# Mutating a minibinder against a ferritin-like protein

The target is a ferritin-like protein from Bacillales.

Target sequence: MKEELDAFHQIFTTTKEAIERFMAMLTPVIENAEDDHERLYYHHIYEEEEQRLSRLDVLIPLIEKFQDETDEGLFSPSNNAFNRLLQELNLEKFGLHNFIEHVDLALFSFTDEERQTLLKELRKDAYEGYQYVKEKLAEINARFDHDYADPHAHHDEHRDHLADMPSAGSSHEEVQPVAHKKKGFTVGSLIQ

Starting binder sequence: SLEEELERELDKVAARYNAKGEPSDYDTYRAFSEMRMILMKYGINPRGVSFKDLYEYLEEKAKQ

Backbone model:
């Protein structure tokens, strides 16, 4: 468990710093927004990430507590503190997914080199961290399948669109034409 | 076709948004985020669709 705990600590410490940098980038966007819908949109993103920072302030010390532990018996489903650690890690795995979604939307929104460079860096680190946490939590859960039944086992593919993004890793600044076939009335006003 | 799939996904978002009766500012933010993610999935740059256009799409679907 020590190797995994060290990696989790590094991932979520890096994520905390990434969120702070992302929020700092959004501050002038919110302050200078002329459109009320735009201002509200980025304000909600900012607030969601601020709430995630608060959750990371709970998770990181919990990881550190177990990093200092030498008794391997405490890494067990029968230990309530360990179960809480796993729950918080799983929550912040989904938090990483949501952060990546915010970064992807920003990559399409802010095309200047400075913000593109920042956002690509944040995305790379967050995506690598997400994949690691997802993989390791699955391994930990499989290790303990013999020790407990999970009555609400969830398939993680439910909201995982990160690998399906058509422009991942490429910048696309062009508006792509939509092939026209519709019989419905209104999609044209959205695409023009 | 991709167009039919795009329209169906956007319409699902609009249907959920309009089913709430009195959508909050948070509901509007979520709908915008979902529509922009759908656009990206289908290779459409969300910069080409203003927040006003997204809001008008939601309003037009409420009339149907």
């Amino acid at each position: 468990m020590k190797e995994e705990l060290d990696a989790f600590h590094q991932i979520f410490t890096t994520t905390k710093e990434a969120i702070e940098r992302f929020m700092a980038m959004l501050t002038p966007v919110i302050e200078n927004a002329e459109d009320d819908h735009e201002r509200l949109y980025y304000h909600h993103i900012y607030e969601e990430e601020e709430q995630r920072l608060s959750r990371l302030d709970v998770l990181i010390p919990l990881i550190e507590k177990f990093q200092d532990e030498t008794d391997e018996g405490l890494f067990s489903p029968s230990n309530n503190a360990f179960n809480r650690l796993l729950q918080e890690l799983n929550l912040e795995k989904f938090g990483l997914h949501n952060f990546i979604e915010h970064v992807d939307l920003a990559l399409f929104s802010f095309t200047d080199e400075e913000r593109q460079t920042l956002l690509k860096e944040l995305r790379k680190d967050a995506y690598e961290g997400y994949q690691y946490v997802k993989e390791k939590l699955a391994e930990i859960n499989a290790r303990f399948d013999h020790d407990y039944a999970d009555p609400h086992a969830h398939h993680d593919e439910h909201r995982d669109h990160l690998a399906d993004m058509p422009s991942a890793g490429s910048s696309h600044e062009e508006v792509q034409p939509v092939a026209h076939k519709k019989k419905g009335f209104t999609v044209g006003s959205l695409i023009q | 076709s991709l167009e039919e799939e795009l329209e169906r996904e956007l319409d699902k978002v609009a249907a959920r948004y309009n089913a709430k009766g009195e959508p909050s500012d948070y509901d509007t933010y979520r709908a915008f985020s979902e529509m922009r993610m759908i656009l990206m999935k289908y290779g459409i740059n969300p910069r080409g669709v203003s927040f006003k256009d997204l809001y008008e799409y939601l309003e037009e679907k409420a009339k149907q």

All complexes here are modeled and all binding outcomes are predicted from them, with nothing measured.

## R36N + Y57V

The binder's Arg36, in helix 2, hydrogen-bonds to target Tyr41 and Ser109 and lies against Leu105, while Tyr57 in helix 3 grazes target Val187. What happens when both shrink?

Predicted affinity falls sharply, and the variant has no reliable placement on the target. Asparagine is probably too short for arginine's hydrogen bonds, but either mutation could be responsible.

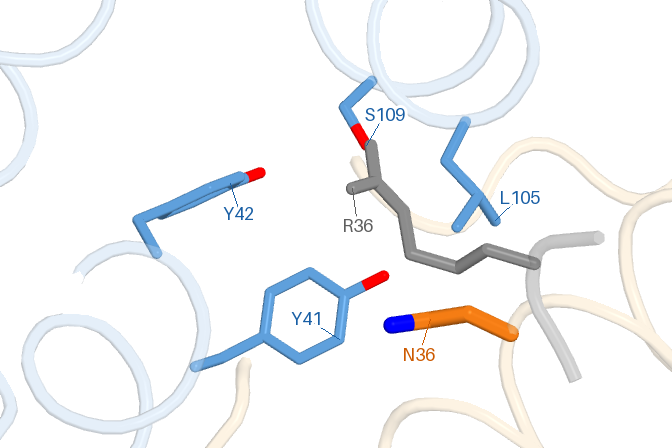
R36N near target Tyr41, Leu105 and Ser109, with the old side chain gray, the new one orange and target residues blue. The close-ups each come from a single predicted structure, whose polar contacts are dashed; the text counts only contacts that most of the models share.

## G48Y

Gly48, in a binder loop, only brushes target Val175. How does a large aromatic residue fare here?

Computed binding goes up. The binder shifts, and Tyr48 lightly touches target Glu174 and Val175. Such faint contacts explain little, though replacing flexible glycine may steady the loop. This variant becomes the working design.

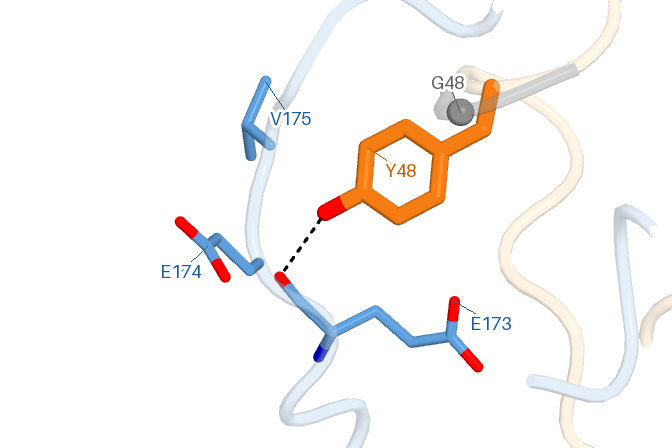
G48Y beside target Glu173, Glu174 and Val175.

## I44V + F51L + D53E

The binder's loop residue Ile44 meets target Leu190. In helix 3, Phe51 nestles among target His37, Glu38, Tyr41 and Tyr42, and Asp53 meets target Gly184. What do three conservative mutations do?

The predicted effect is strongly negative, with no dependable docking. Phe51 has the broadest contacts to lose, but this variant cannot single it out.

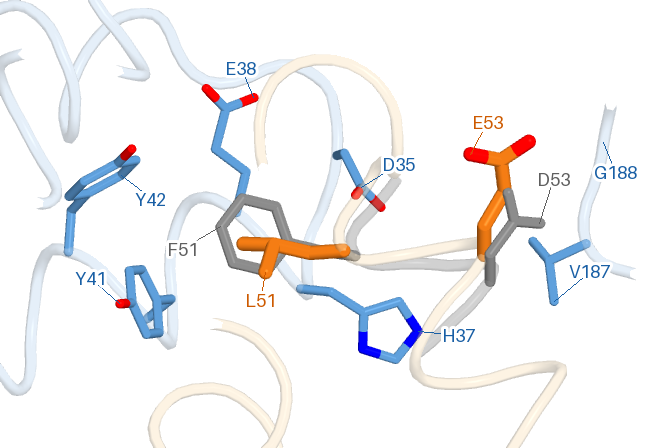
F51L and D53E with target His37, Glu38, Tyr41, Tyr42 and Val187.

## L39R + M40Y + E56W

In binder helix 2, Leu39 grazes target Leu190, and Met40 rests on target Asp104, Leu105 and Phe108. Glu56 in helix 3 skims target Lys182 through Gly184. What if all three grow?

The variant is predicted to bind far more weakly, and its position is uncertain. Crowding by the rings or a charge near hydrophobic Leu190 could contribute.

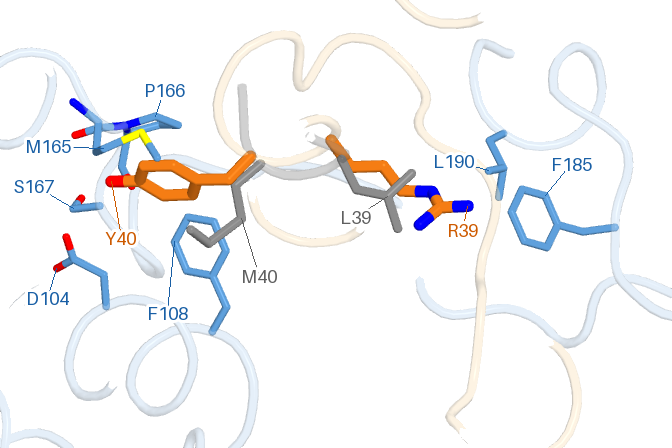
M40Y and L39R, overlaid on the working design's pose, near target Asp104, Phe108 and Leu190.

## R47N

The binder's loop residue Arg47 leans on target Thr111. What does a shorter, neutral asparagine do?

Computed binding goes down steeply, and no convincing complex emerges. Arginine's reach or charge may matter in this version of the binder, although its modest contact hardly explains so large a loss.

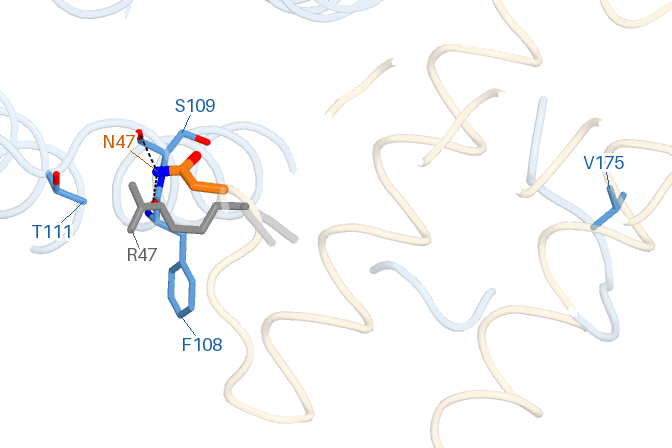
R47N near target Phe108, Ser109 and Thr111.

## R36K + Y48G

Binder Arg36 hydrogen-bonds to target Tyr41 and Ser109, and binder Tyr48 brushes target Glu174 and Val175. What follows from keeping the charge with lysine while restoring glycine?

Predicted affinity falls a long way. Lys36 touches target Tyr41 and Leu105 without the hydrogen bonds, and Gly48 skims target Val175 through Val178. Binder Ser33 gains a hydrogen bond to target Tyr41, but binder Val49 loses target Leu190. Undoing the favorable G48Y probably accounts for part of the drop.

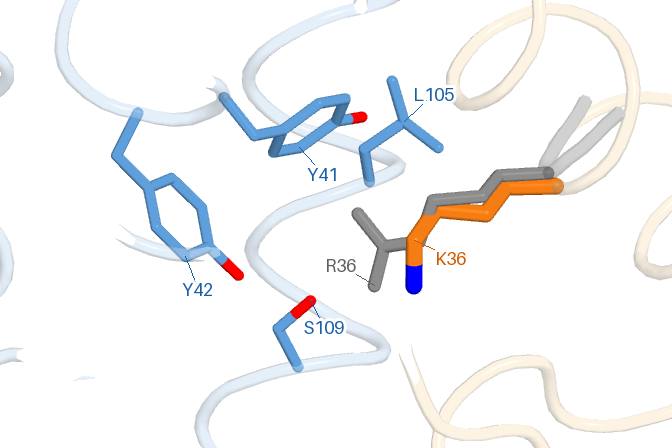
R36K with target Tyr41, Leu105 and Ser109.

## R47N + D53E

Binder Arg47 contacts target Thr111, and binder Asp53 contacts target Gly184. How does the asparagine fare alongside a longer acid?

Much weaker binding is predicted. Asn47 hydrogen-bonds to the backbone of target Phe108, Glu53 stays against Gly184, and binder Met35 gains target Phe185. These added contacts do not explain the loss.

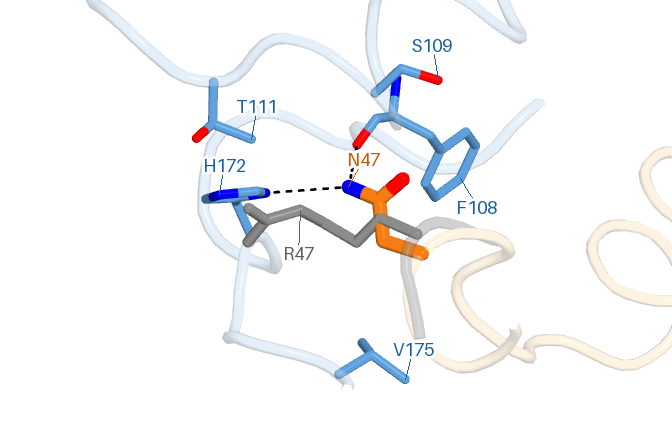
R47N with target Phe108, Thr111 and His172.

## D53E

What happens when binder Asp53, set against target Gly184, lengthens by one methylene with no other mutation?

The predicted effect is negative. Glu53 only grazes target Lys182, Gly184 and Phe185. Since the charge is unchanged, the cost may come from extra length or flexibility.

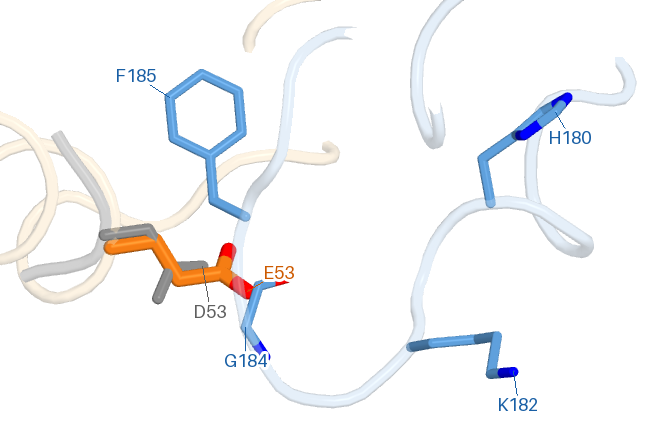
D53E near target Lys182, Gly184 and Phe185.

## F51L

Binder Phe51 sits among target His37, Glu38, Tyr41 and Tyr42. What does leucine do on its own?

Predicted affinity falls greatly, leaving no trustworthy binding arrangement. Leucine is still hydrophobic, so this largely aromatic patch seems to need a broad, flat ring. F51L could by itself account for the earlier loss with I44V + F51L + D53E.

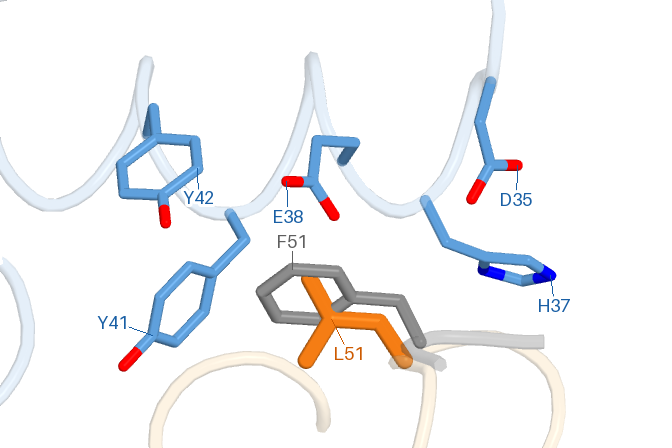
F51L among target His37, Glu38, Tyr41 and Tyr42.

## R36K + R47N + E59P

Binder Arg36 bonds to target Tyr41 and Ser109, Arg47 meets target Thr111, and Glu59 in binder helix 3 has no lasting target contact. What comes of mutating all three?

Computed binding goes far down. Lys36 rests on target Tyr41 and Leu105 without hydrogen bonds, while Asn47 bonds to the backbone of target Phe108. The binder moves, and its Asp25 leaves target Leu40. Proline may also disturb the helix, but the effects cannot be separated.

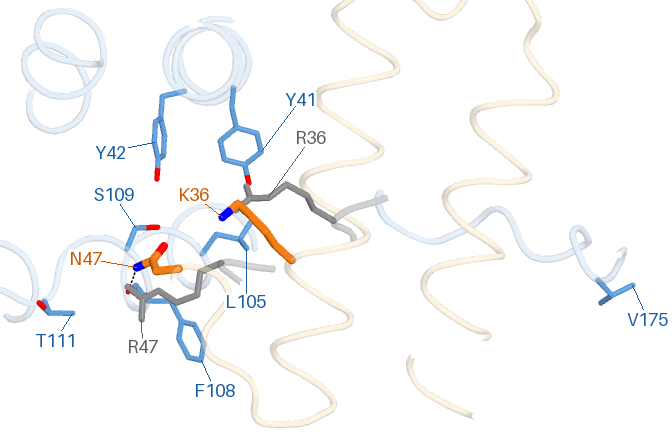
R36K and R47N near target Tyr41, Leu105, Phe108 and Ser109.

## L10A

Leu10, in binder helix 1, lies against target Phe185. What if it is trimmed to alanine?

The variant is predicted to bind much more weakly and cannot be placed with confidence. A lone methyl group probably leaves a gap in the hydrophobic packing, against Phe185 or within the binder.

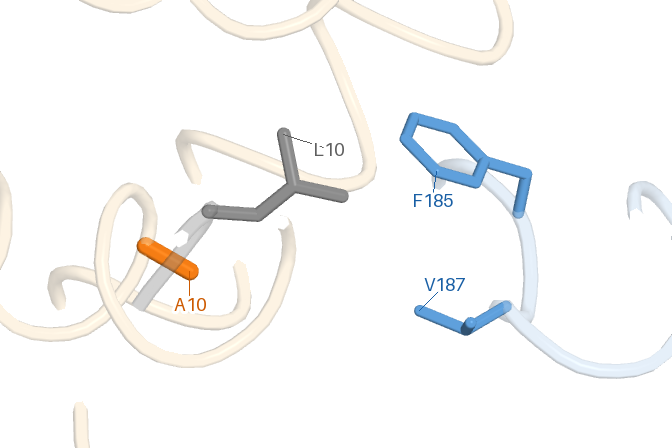
L10A, overlaid on the working design's pose, beside target Phe185 and Val187.

## R36G + D53E

Binder Arg36 hydrogen-bonds to target Tyr41 and Ser109, and binder Asp53 touches target Gly184. What happens when the first side chain disappears and the second lengthens?

Predicted affinity falls. The binder shifts, Gly36 grazes target Leu105, and Glu53 meets target Gly184 and Phe185. The loss resembles that from D53E alone, so missing Arg36 hydrogen bonds are unlikely to explain fully the steeper drops in earlier variants.

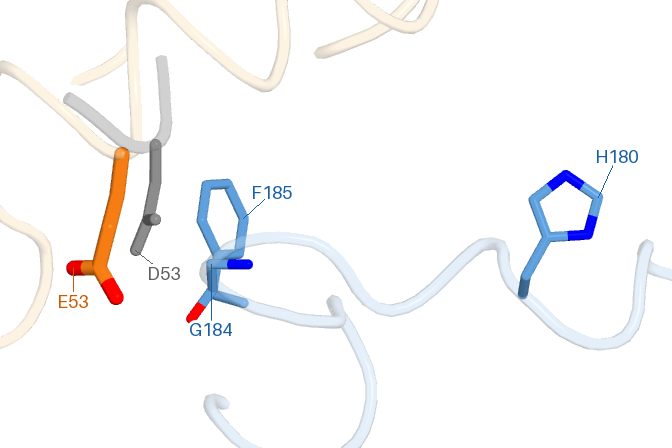
D53E with target His180, Gly184 and Phe185.

## Y26H + S33P + M37E

Along binder helix 2, Tyr26 contacts target His44, Ser33 brushes target Tyr41 and Leu105, and Met37 lies on target Glu101 and Leu105. How does this face respond to three mutations?

The predicted effect is large and negative, with no well-defined complex. Proline could distort the helix, and Glu37 could be repelled by target Glu101, though no mutation is isolated here.

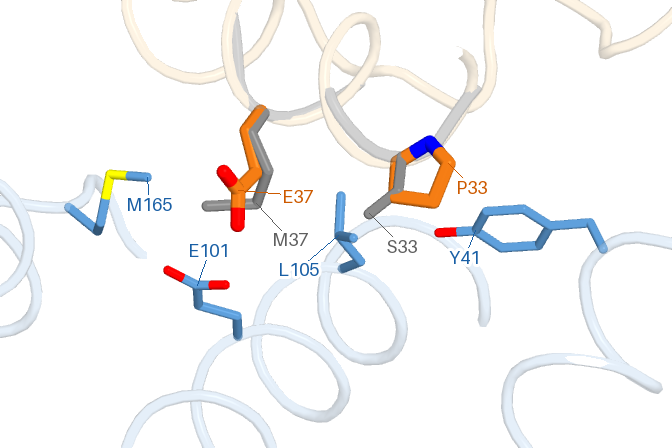
M37E and S33P, overlaid on the working design's pose, near target Tyr41, Glu101 and Leu105.

## F51Q

What if polar glutamine takes the place of binder Phe51 against target His37, Glu38, Tyr41 and Tyr42?

Computed binding goes down heavily, and the docking is unreliable. Neither leucine nor glutamine substitutes for phenylalanine, which strengthens the case for an aromatic ring.

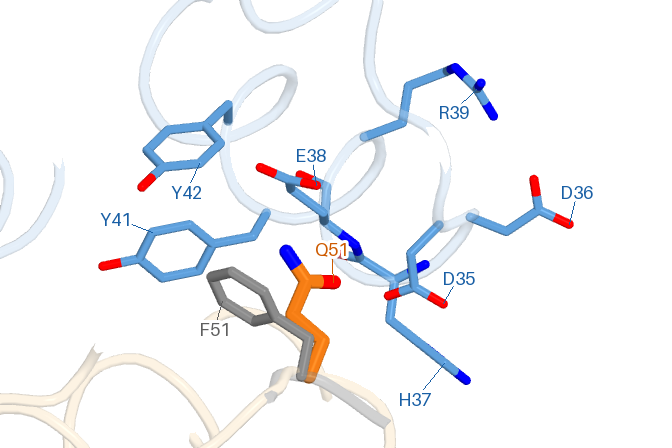
F51Q, overlaid on the working design's pose, among target His37, Glu38, Tyr41 and Tyr42.

## Y29L + Y55F + E59I

Tyr29 in binder helix 2 contacts target Tyr41, His44, Ile45 and Glu48 and hydrogen-bonds to Glu48 and His102. In helix 3, Tyr55 meets target His37, while Glu59 has no steady partner. What do less polar side chains bring?

Predicted affinity falls steeply, and no clear placement results. Y29L is a plausible cause, since leucine lacks both ring and hydroxyl, but the other mutations may contribute.

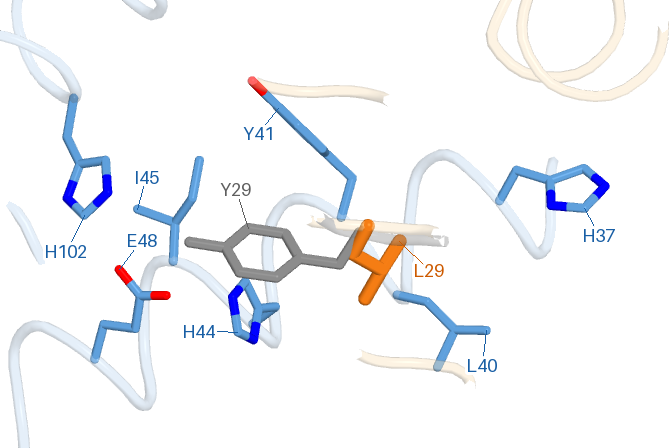
Y29L with target Tyr41, His44, Ile45, Glu48 and His102.

## S33M + I44V + D53E

Binder Ser33 only skims target Tyr41 and Leu105, Ile44 rests on target Leu190, and Asp53 meets target Gly184. What does a long, nonpolar methionine do alongside two conservative mutations?

This variant is predicted to bind far more tightly. Met33 reaches target His102 and Leu105, Val44 keeps Leu190, and Glu53 contacts target His180 and Gly184. Binder Arg47 also gains target Phe108. Methionine may fill space that serine leaves empty, but its share is not isolated. All three mutations enter the working design, including D53E, which is unfavorable alone.

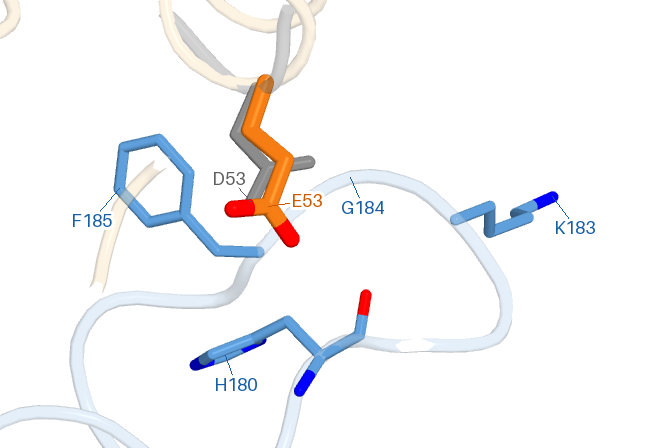
D53E beside target His180, Lys183, Gly184 and Phe185.

## F32Y + N45E

Phe32 in binder helix 2 lies against target His37 and Tyr41, and the loop's Asn45 touches target Phe108. What follows from adding a hydroxyl and a negative charge?

Computed binding goes down sharply, and the binder's position becomes doubtful. Burying either group against these target rings could be costly without a hydrogen-bond partner.

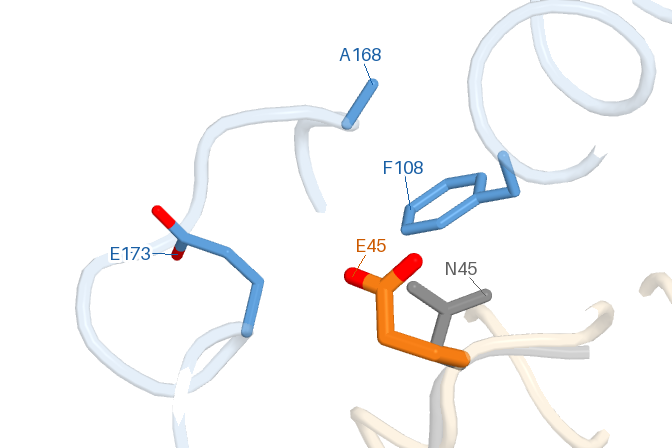
N45E, overlaid on the working design's pose, near target Phe108, Ala168 and Glu173.

## M37L + R47N

Binder Met37 now contacts target Glu101, Leu105 and Met165, and binder Arg47 contacts target Phe108 and Thr111. How do leucine and asparagine fare in this setting?

Predicted affinity rises, and both mutations are kept. Leu37 retains target Glu101 and Leu105, while Asn47 just brushes target Phe108 and Ser109. The sparser contacts do not explain the gain. Leucine may fit well enough to offset R47N, or the preceding mutations may have made arginine dispensable.

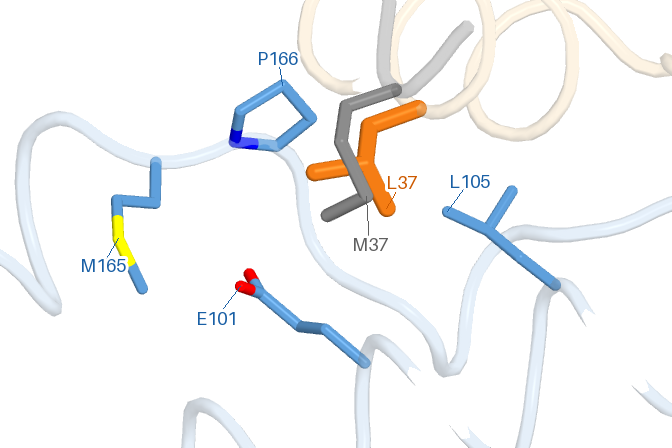
M37L near target Glu101, Leu105 and Met165.

## S33M + M37L + I44V + R47N + G48Y + D53E

The best design overall carries these six mutations. It has a confidently modeled interface and is predicted to bind far more tightly than the starting binder.

Final binder sequence: SLEEELERELDKVAARYNAKGEPSDYDTYRAFMEMRLILMKYGVNPNYVSFKELYEYLEEKAKQ

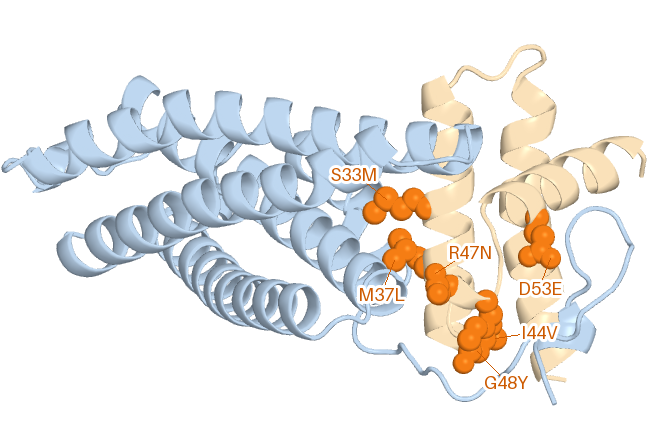
The whole final complex, with the target pale blue, the binder pale orange and side chains that differ from the start as orange spheres.

## What the predictions favor

The predictions favor aromatic binder residues against the target helix spanning His37 to Glu48. Phe51 has the clearest support, while Tyr26, Tyr29, Phe32 and Tyr55 line the same surface. Hydrogen bonds come from Tyr26, Tyr29 and Arg36, although the arginine's own contribution remains uncertain.

Against target Glu101 to Phe108, the favored binder side chains are nonpolar: Met33, Leu37 and Met40. The target's Phe185 and Leu190 likewise take hydrophobic cover, from binder Leu10, Val44 and Val49. In the binder loop, tyrosine is preferred to glycine at position 48.

The predictions argue against removing the Phe51 ring or trimming Leu10. With less certainty, because the mutations come in groups, they also disfavor prolines in helices and new charges beside hydrophobic or like-charged target residues. Asn47 and Glu53 each lower predicted affinity alone yet appear in the best design, so they need to be judged together with the mutations that accompany them.